# Nanobody mutants against macrophage migration inhibitory factor

Target, macrophage migration inhibitory factor (MIF) from Eubacteriales: MPRITVKTNVFLNREKKYRMTLEFKEAIELIPCEKASFVMADFEDEAFMLFGDEAASDPCAAIEVAVIQDAIDKYDKEIFVQVLARMTETVMKYTQIPEDRIFAYYRNSPLWTYKRQDIIGTLVHV

Starting nanobody, numbered sequentially along the chain: EVQLVESGGGLVQAGGSLRLSCVASGITISDRSMAWYRQPPGNERDWVATIARKISLYADSVKGRFTVSRDNAKNTLYLQMNSLEPEDTATYYCWDGWDDIWGQGTLVTVSS

A model of the two together, with the target as the first chain:
């Protein structure tokens, strides 16, 4: 179950958040064993963020994608890098933040529950 | 039973083109991501391209030369390979990323 979190010091209205989520879902479909219907996206905009030597008001963002550990270990790194690149492009499109002020990374999550059940085995075989 | 059957491989001169096909049975390819991989002789299997419902990705080594597509009515995945080079020589496999099912492969040999 992929969880996508965007943290930024830039304001995002609800329409932008919705449209960004649709683009994130499209990108997630490129990852083996991940399903767009299980995407949960959340946004923390207008956050207090410090990056580098610059003032807190200079635009920046972080994109965290929580995925099942097995997917990252099992499949080609190039796929995962290109998926994060597409998500970075989405953030640039809706925030105008320069590429060099956006970090994107995966968080490997070895254990997940859904409906109070361990879903790692279920997602692999569904 | 899910089966993926590749075809269209063969011998082609450098600079030439081939189209590979992968016919699927037991699944509907239009509702999931599908991929092409290749295994050069004596090497590991490398990712080539992935097609999801609306978008596709390509390995940097094939961008601009290869195109993945599908025909939903025929339940068939395609790989159009243009501007082929000898380093494209490999056995090409199609892959169902949802069920982790592989085809048997089709050999492409690109001669110089």
């Amino acid at each position: 179950m992929p969880r996508i979190t965007v943290k930024t010091n830039v304001f995002l209205n609800r329409e932008k958040k919705y449209r960004m989520t649709l683009e994130f879902k499209e990108a997630i479909e490129l990852i083996p064993c991940e399903k767009a219907s299980f995407v949960m996206a959340d946004f923390e905009d207008e956050a207090f963020m410090l990056f580098g030597d610059e003032a807190a008001s200079d635009p920046c963002a972080a994109i965290e994608v929580a995925v099942i550990q097995d997917a990252i270990d099992k499949y080609d790194k190039e796929i995962f890098v290109q998926v994060l690149a597409r998500m970075t492009e989405t953030v640039m499109k809706y925030t105008q933040i320069p590429e060099d002020r956006i970090f994107a990374y995966y968080r490997n999550s070895p254990l997940w529950t859904y409906k109070r059940q361990d879903i790692i085995g279920t997602l692999v075989h569904v | 039973e899910v089966q993926l059957v590749e075809s269209g491989g063969g011998l082609v001169q450098a600079g030439g083109s081939l189209r590979l096909s992968c016919v699927a049975s037991g699944i509907t390819i239009s509702d999931r991501s599908m991929a092409w991989y290749r295994q050069p002789p004596g090497n590991e299997r490398d990712w080539v391209a992935t097609i999801a419902r609306k978008i596709s990705l390509y390995a940097d080594s094939v961008k601009g030369r290869f195109t993945v597509s599908r025909d939903n009515a025929k339940n068939t995945l395609y790989l159009q390979m243009n501007s082929l080079e000898p380093e494209d020589t490999a056995t090409y496999y199609c892959w169902d990323g949802w069920d982790d099912i592989w085809g048997q492969g089709t050999l492409v040999t690109v001669s110089s």

All structures and outcomes here were computed, so they are predictions of binding rather than measurements.

## p.Arg53Trp + p.Ile55Asp

In the binder's CDR2, Arg53 formed a salt bridge with MIF's Glu29, while Ile55 lay against MIF's Glu26, Leu30 and Arg86. The mutant scored below the starting design and could not be docked reliably. Losing the bridge or putting an acid beside Glu26 and Leu30 could each have been responsible.

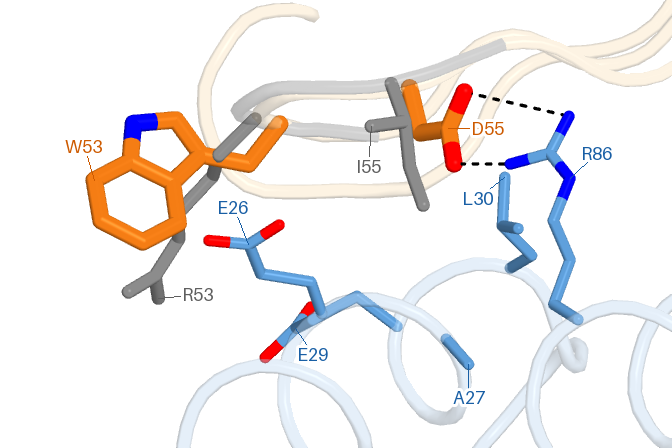
p.Arg53Trp + p.Ile55Asp near MIF's Glu26, Glu29, Leu30 and Arg86, with old side chains gray, new ones orange and target residues blue. These views use one predicted model apiece and draw its polar contacts as dashes; the discussion ignores those that don't recur across predictions.

## p.Lys54Asp + p.Ser56Thr

Lys54 of CDR2 made a salt bridge with the target's Glu26, and the backbone of Ser56 hydrogen-bonded to the target's Arg86. This pair scored far below the starting design, with no dependable binding mode. Repulsion between Asp54 and Glu26 was plausible, though Thr56 may have contributed.

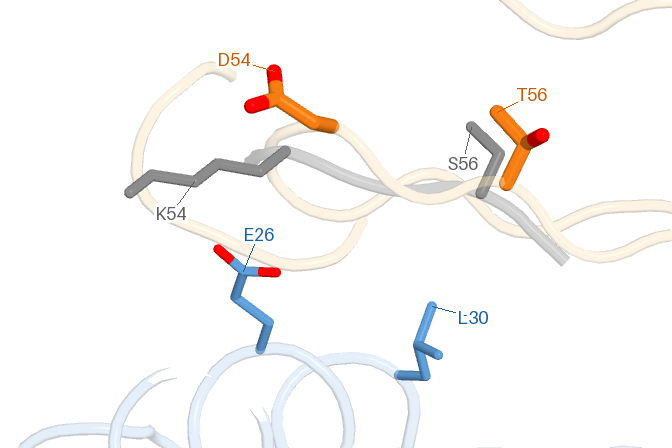
p.Lys54Asp + p.Ser56Thr beside MIF's Glu26 and Leu30.

## p.Lys54Ala + p.Ile55Leu

These mutations replaced the lysine paired with MIF's Glu26 and the isoleucine touching MIF's Glu26, Leu30 and Arg86. Scoring above the starting design, the mutant became the best design so far. Ala54 still touched Glu26, Leu55 additionally reached the target's Ala27, and binder Ala52 gained Leu30. Closer nonpolar fit against this helix apparently outweighed the lost salt bridge.

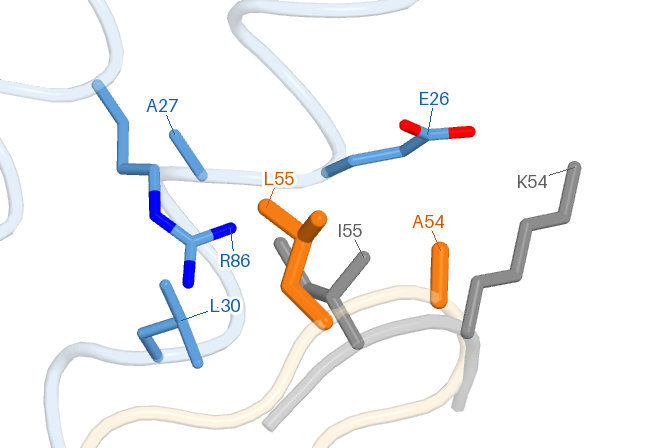
p.Lys54Ala + p.Ile55Leu with MIF's Glu26, Ala27, Leu30 and Arg86.

## p.Arg53Glu

Binder Arg53 rested against MIF's Glu29 and paired with its charge. Reversing the binder's charge gave a mutant that scored below the best design so far. Glu53 sat close to Glu29, probably turning attraction into repulsion, and Leu55 lost contact with the target's Ala27.

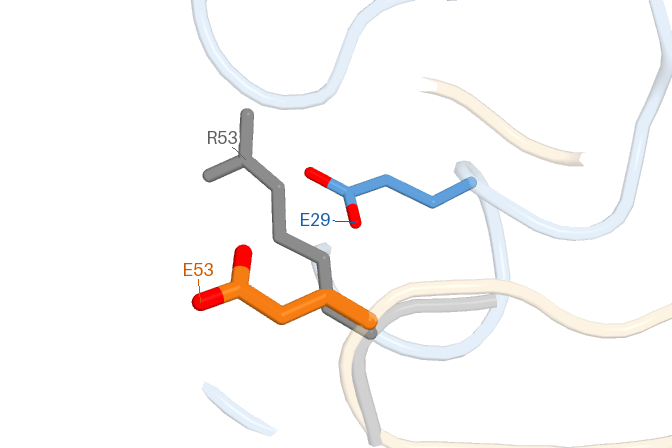
p.Arg53Glu opposite MIF's Glu29.

## p.Leu57Ala

Leu57 of CDR2 touched MIF's Leu30, Ile79 and Gln82. The alanine mutant scored above the best design so far and replaced it. Ala57 retained only Leu30, but binder Ser33 and Thr50 gained hydrogen bonds to the backbone of MIF's Glu29 and Leu30, respectively, and framework Trp47 reached Gln82. Despite minor contact losses at Ala52 and Leu55, removing bulk may have let the binder settle more snugly.

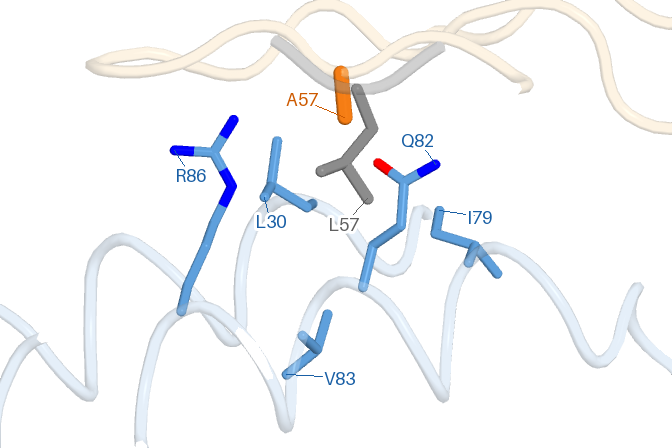
p.Leu57Ala among MIF's Leu30, Ile79, Gln82 and Arg86.

## p.Ser33Gly + p.Leu55Phe

Ser33 in CDR1 hydrogen-bonded to the backbone of MIF's Glu29, and Leu55 met MIF's Glu26, Leu30 and Arg86. The combination scored far below the best design so far. Gly33 merely grazed the target's Glu29 and Pro32, while Phe55 kept leucine's partners and added Ala27. Either the missing hydrogen bond or the ring's bulk could explain the drop.

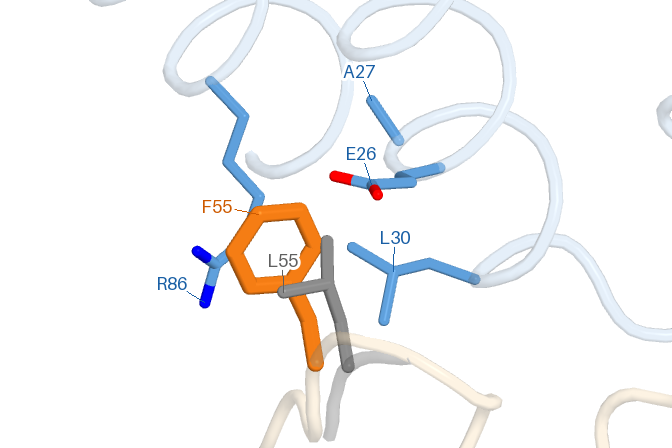
p.Leu55Phe against MIF's Glu26, Ala27, Leu30 and Arg86.

## p.Thr50Gly

Thr50 of CDR2 both leaned on MIF's Leu30 and hydrogen-bonded to its backbone. With glycine there, the design scored far below the best design so far. No trustworthy complex emerged, suggesting that threonine's small, partly polar side chain helped seat the binder.

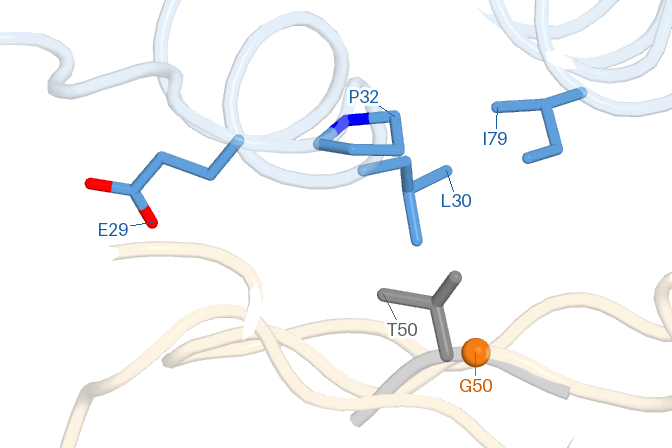
p.Thr50Gly near MIF's Glu29, Leu30, Pro32 and Ile79.

## p.Ser33Lys

Binder Ser33 offered its hydroxyl to the backbone of MIF's Glu29. The lysine mutant scored far below the best design so far. Lys33 hydrogen-bonded to the target backbone at Glu29, Ile31, Pro32 and Glu34, but Thr50 lost its hydrogen bond and Arg53 its salt bridge. The long side chain seemingly won its contacts at the expense of CDR2.

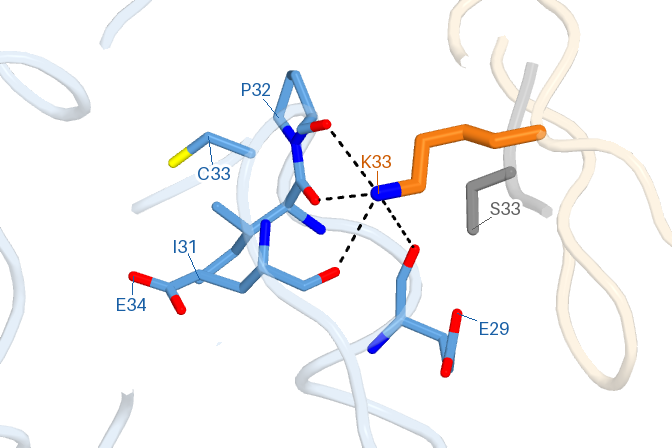
p.Ser33Lys alongside MIF's Glu29, Ile31, Pro32 and Glu34.

## p.Ala54Gly + p.Leu55Phe

Binder Ala54 touched MIF's Glu26, which Leu55 also contacted along with Leu30 and Arg86. Changing both produced a mutant that scored far below the best design so far and had no reliable placement. Glycine may have loosened CDR2, or phenylalanine may have crowded the helix.

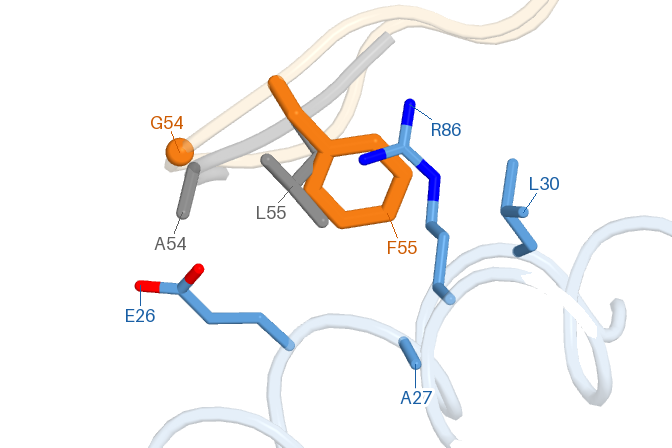
p.Ala54Gly + p.Leu55Phe facing MIF's Glu26, Ala27, Leu30 and Arg86.

## p.Leu55Phe + p.Gly97Ser

Leu55 lay across MIF's Glu26, Leu30 and Arg86, while Gly97 in CDR3 only brushed the target loop at Pro32 and Cys33. This mutant scored below the best design so far. Ser97 touched Pro32 and hydrogen-bonded to the Cys33 backbone, but Phe55 traded Leu30 for Ala27, and Thr50 lost its hydrogen bond. A poorer hold on Leu30 was a possible cause.

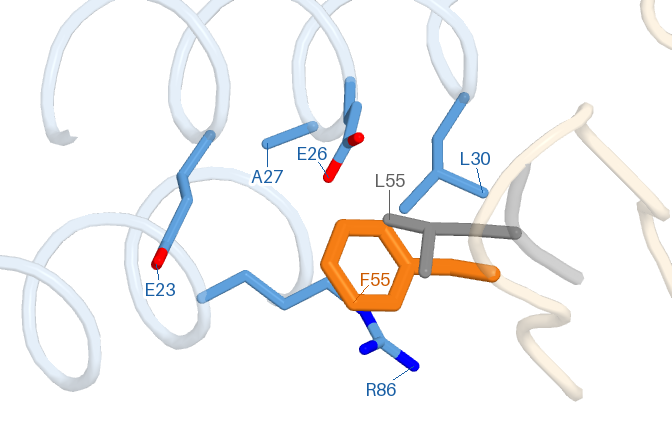
p.Leu55Phe near MIF's Glu26, Ala27, Leu30 and Arg86.

## p.Arg53Lys + p.Leu55Ile

Arg53 supplied the salt bridge to MIF's Glu29, and Leu55 covered MIF's Glu26, Leu30 and Arg86. Together, these conservative mutations scored below the best design so far. Lys53 touched Glu29 without bridging to it, and Ile55 kept leucine's partners. The lost bridge may have mattered, but its effect was not separated from that of isoleucine.

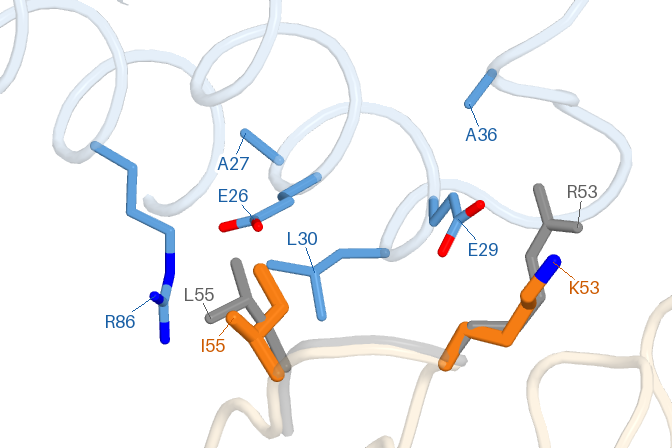
p.Arg53Lys + p.Leu55Ile with MIF's Glu26, Glu29, Leu30 and Arg86.

## p.Thr50His

Binder Thr50 contacted MIF's Leu30 and hydrogen-bonded to its backbone. Histidine at this position scored below the best design so far. It preserved the hydrogen bond but leaned on the target's Pro32 and Ile79 instead, while Ser33 lost its bond to Glu29 and Trp47 lost Gln82. Although Ala52 and Arg53 gained contacts, the ring probably displaced useful neighbors.

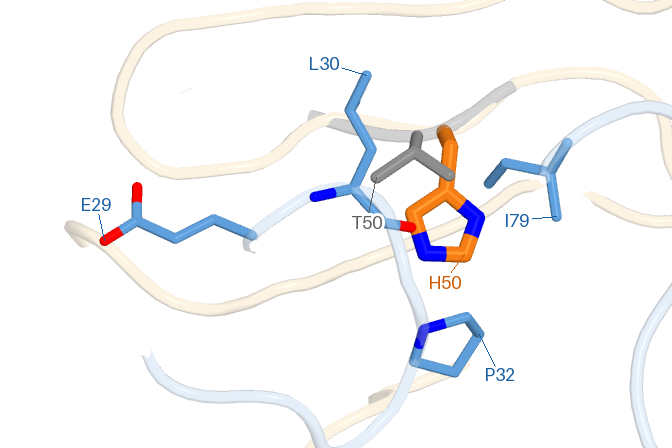
p.Thr50His among MIF's Glu29, Leu30, Pro32 and Ile79.

## p.Ala52Ile

Ala52 of CDR2 sat against MIF's Glu29. Enlarging it yielded a mutant that scored far below the best design so far. The binder could no longer be positioned with confidence, perhaps because a branched side chain did not fit so near the helix.

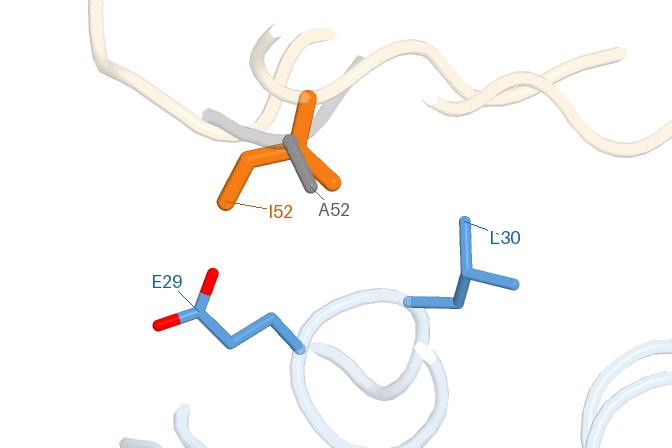
p.Ala52Ile next to MIF's Glu29 and Leu30.

## p.Ser56Tyr + p.Gly97Phe

Binder Ser56 bonded to MIF's Arg86 through its backbone, and Gly97 skimmed MIF's Pro32 and Cys33. The doubly aromatic mutant scored far below the best design so far. Tyr56 kept the backbone bond and Phe97 rested on the target's Ile31 and Pro32, but Thr50 lost its hydrogen bond. Either ring might have shifted the binder.

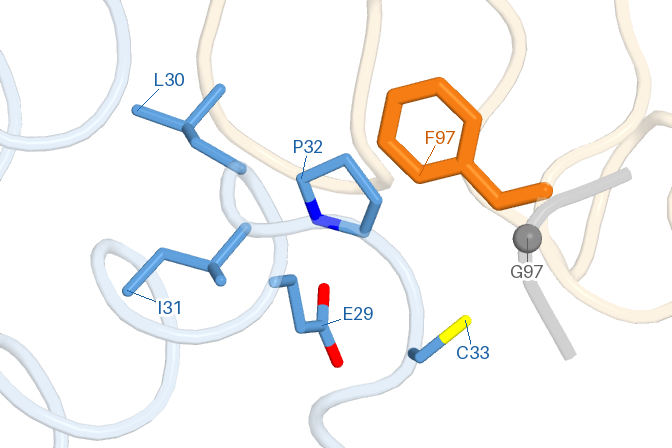
p.Gly97Phe beside MIF's Leu30, Ile31, Pro32 and Cys33.

## p.Leu55Ile

Leu55, in contact with MIF's Glu26, Leu30 and Arg86, was this time changed alone. Isoleucine scored below leucine, and the best design so far stood. The partners were identical, so the contacts did not explain the result; branching nearer the backbone may have fitted less well.

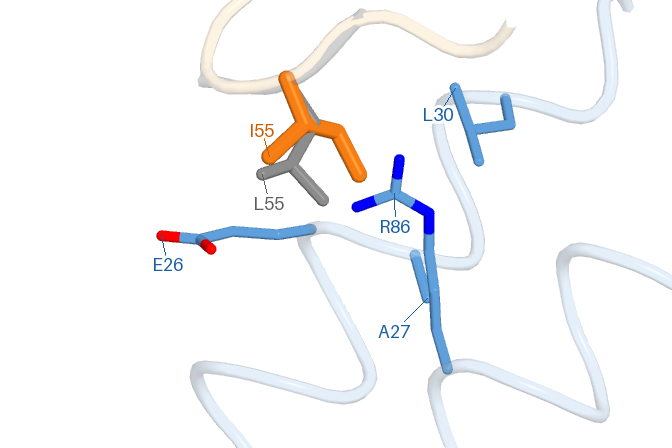
p.Leu55Ile against MIF's Glu26, Ala27, Leu30 and Arg86.

## p.Trp95Leu

Trp95 in CDR3 lay against MIF's Pro32. The mutant scored above the best design so far and was carried forward. Leu95 touched both Pro32 and the target's Tyr75, while binder Tyr37 hydrogen-bonded to the Tyr75 backbone and Asp100 also bonded to that tyrosine. The smaller hydrophobic side chain probably made room for Tyr75 to approach.

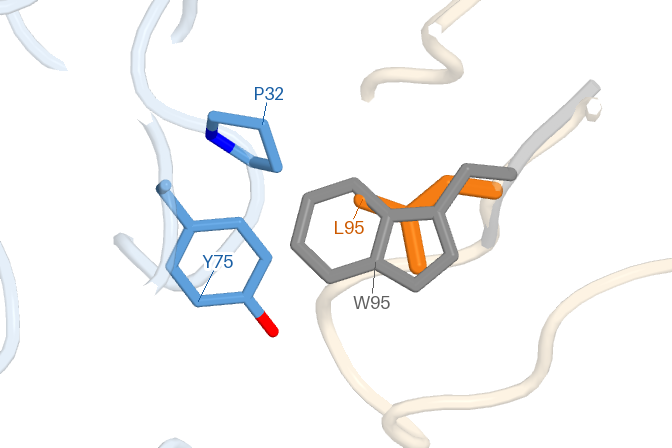
p.Trp95Leu with MIF's Pro32 and Tyr75.

## p.Ser33Asn + p.Ser56Leu

Binder Ser33 hydrogen-bonded to the backbone of MIF's Glu29, and Ser56 by now made only glancing contact with MIF's Leu30 and Arg86. The pair scored above the best design so far and was kept.

Asn33 bonded to the target backbone at Glu29, Leu30 and Ile31, and the Leu56 backbone bonded to Arg86. Gly97 gained a backbone-to-backbone bond with MIF's Cys33, and Trp102 reached Tyr75, although the Tyr37 and Thr50 hydrogen bonds and Leu95's contact with Pro32 disappeared. Asparagine's amide plausibly suited the exposed backbone where the helix ends, but neither mutation was tested alone.

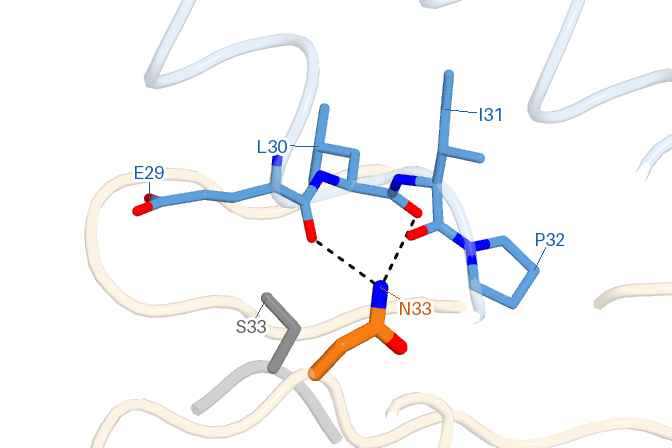
p.Ser33Asn near MIF's Glu29, Leu30, Ile31 and Pro32.

## The final design

The best design overall carried p.Ser33Asn + p.Lys54Ala + p.Ile55Leu + p.Ser56Leu + p.Leu57Ala + p.Trp95Leu. It scored far above the start, with a confidently predicted interface.

Final sequence: EVQLVESGGGLVQAGGSLRLSCVASGITISDRNMAWYRQPPGNERDWVATIARALLAYADSVKGRFTVSRDNAKNTLYLQMNSLEPEDTATYYCLDGWDDIWGQGTLVTVSS

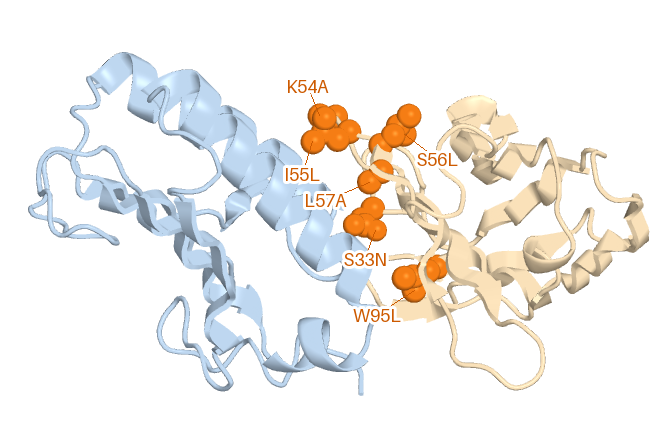
The whole final complex, with MIF pale blue, the binder pale orange and side chains that differ from the start as orange spheres.

## What the predictions favor against MIF

CDR2 carried much of the modelled interface, along MIF's helix from Glu26 to Leu30. The predictions favored compact binder residues around Leu30: threonine at 50, alanine at 52 and 57, and leucine rather than isoleucine at 55. Arg53 was worth keeping opposite Glu29, whereas Ala54 served without a salt bridge to Glu26.

The target backbone at the end of that helix suited a short hydrogen-bond donor at binder position 33, with asparagine succeeding alongside Leu56. In CDR3, leucine was preferred to tryptophan at 95, beside MIF's Tyr75, and Gly97 met the Cys33 backbone. Binder Asp100 ended up salt-bridged to MIF's Lys74. Trp47 covered the target's Asp76, Glu78, Ile79 and Gln82, and the backbones of binder residues 56 and 58 bonded to Arg86 and Gln82; positions 47, 58 and 100 were never varied.

The predictions argued against an acid at binder position 53, glycine or histidine at 50, isoleucine at 52 and lysine at 33. Acids at 54 or 55, phenylalanine at 55, tyrosine at 56 and larger residues at 97 appeared only in losing pairs, so they remained suspect rather than individually excluded. Extra contacts by one side chain were a poor guide, and trimming bulk at 57 and 95 improved predicted binding, apparently by letting neighboring residues engage.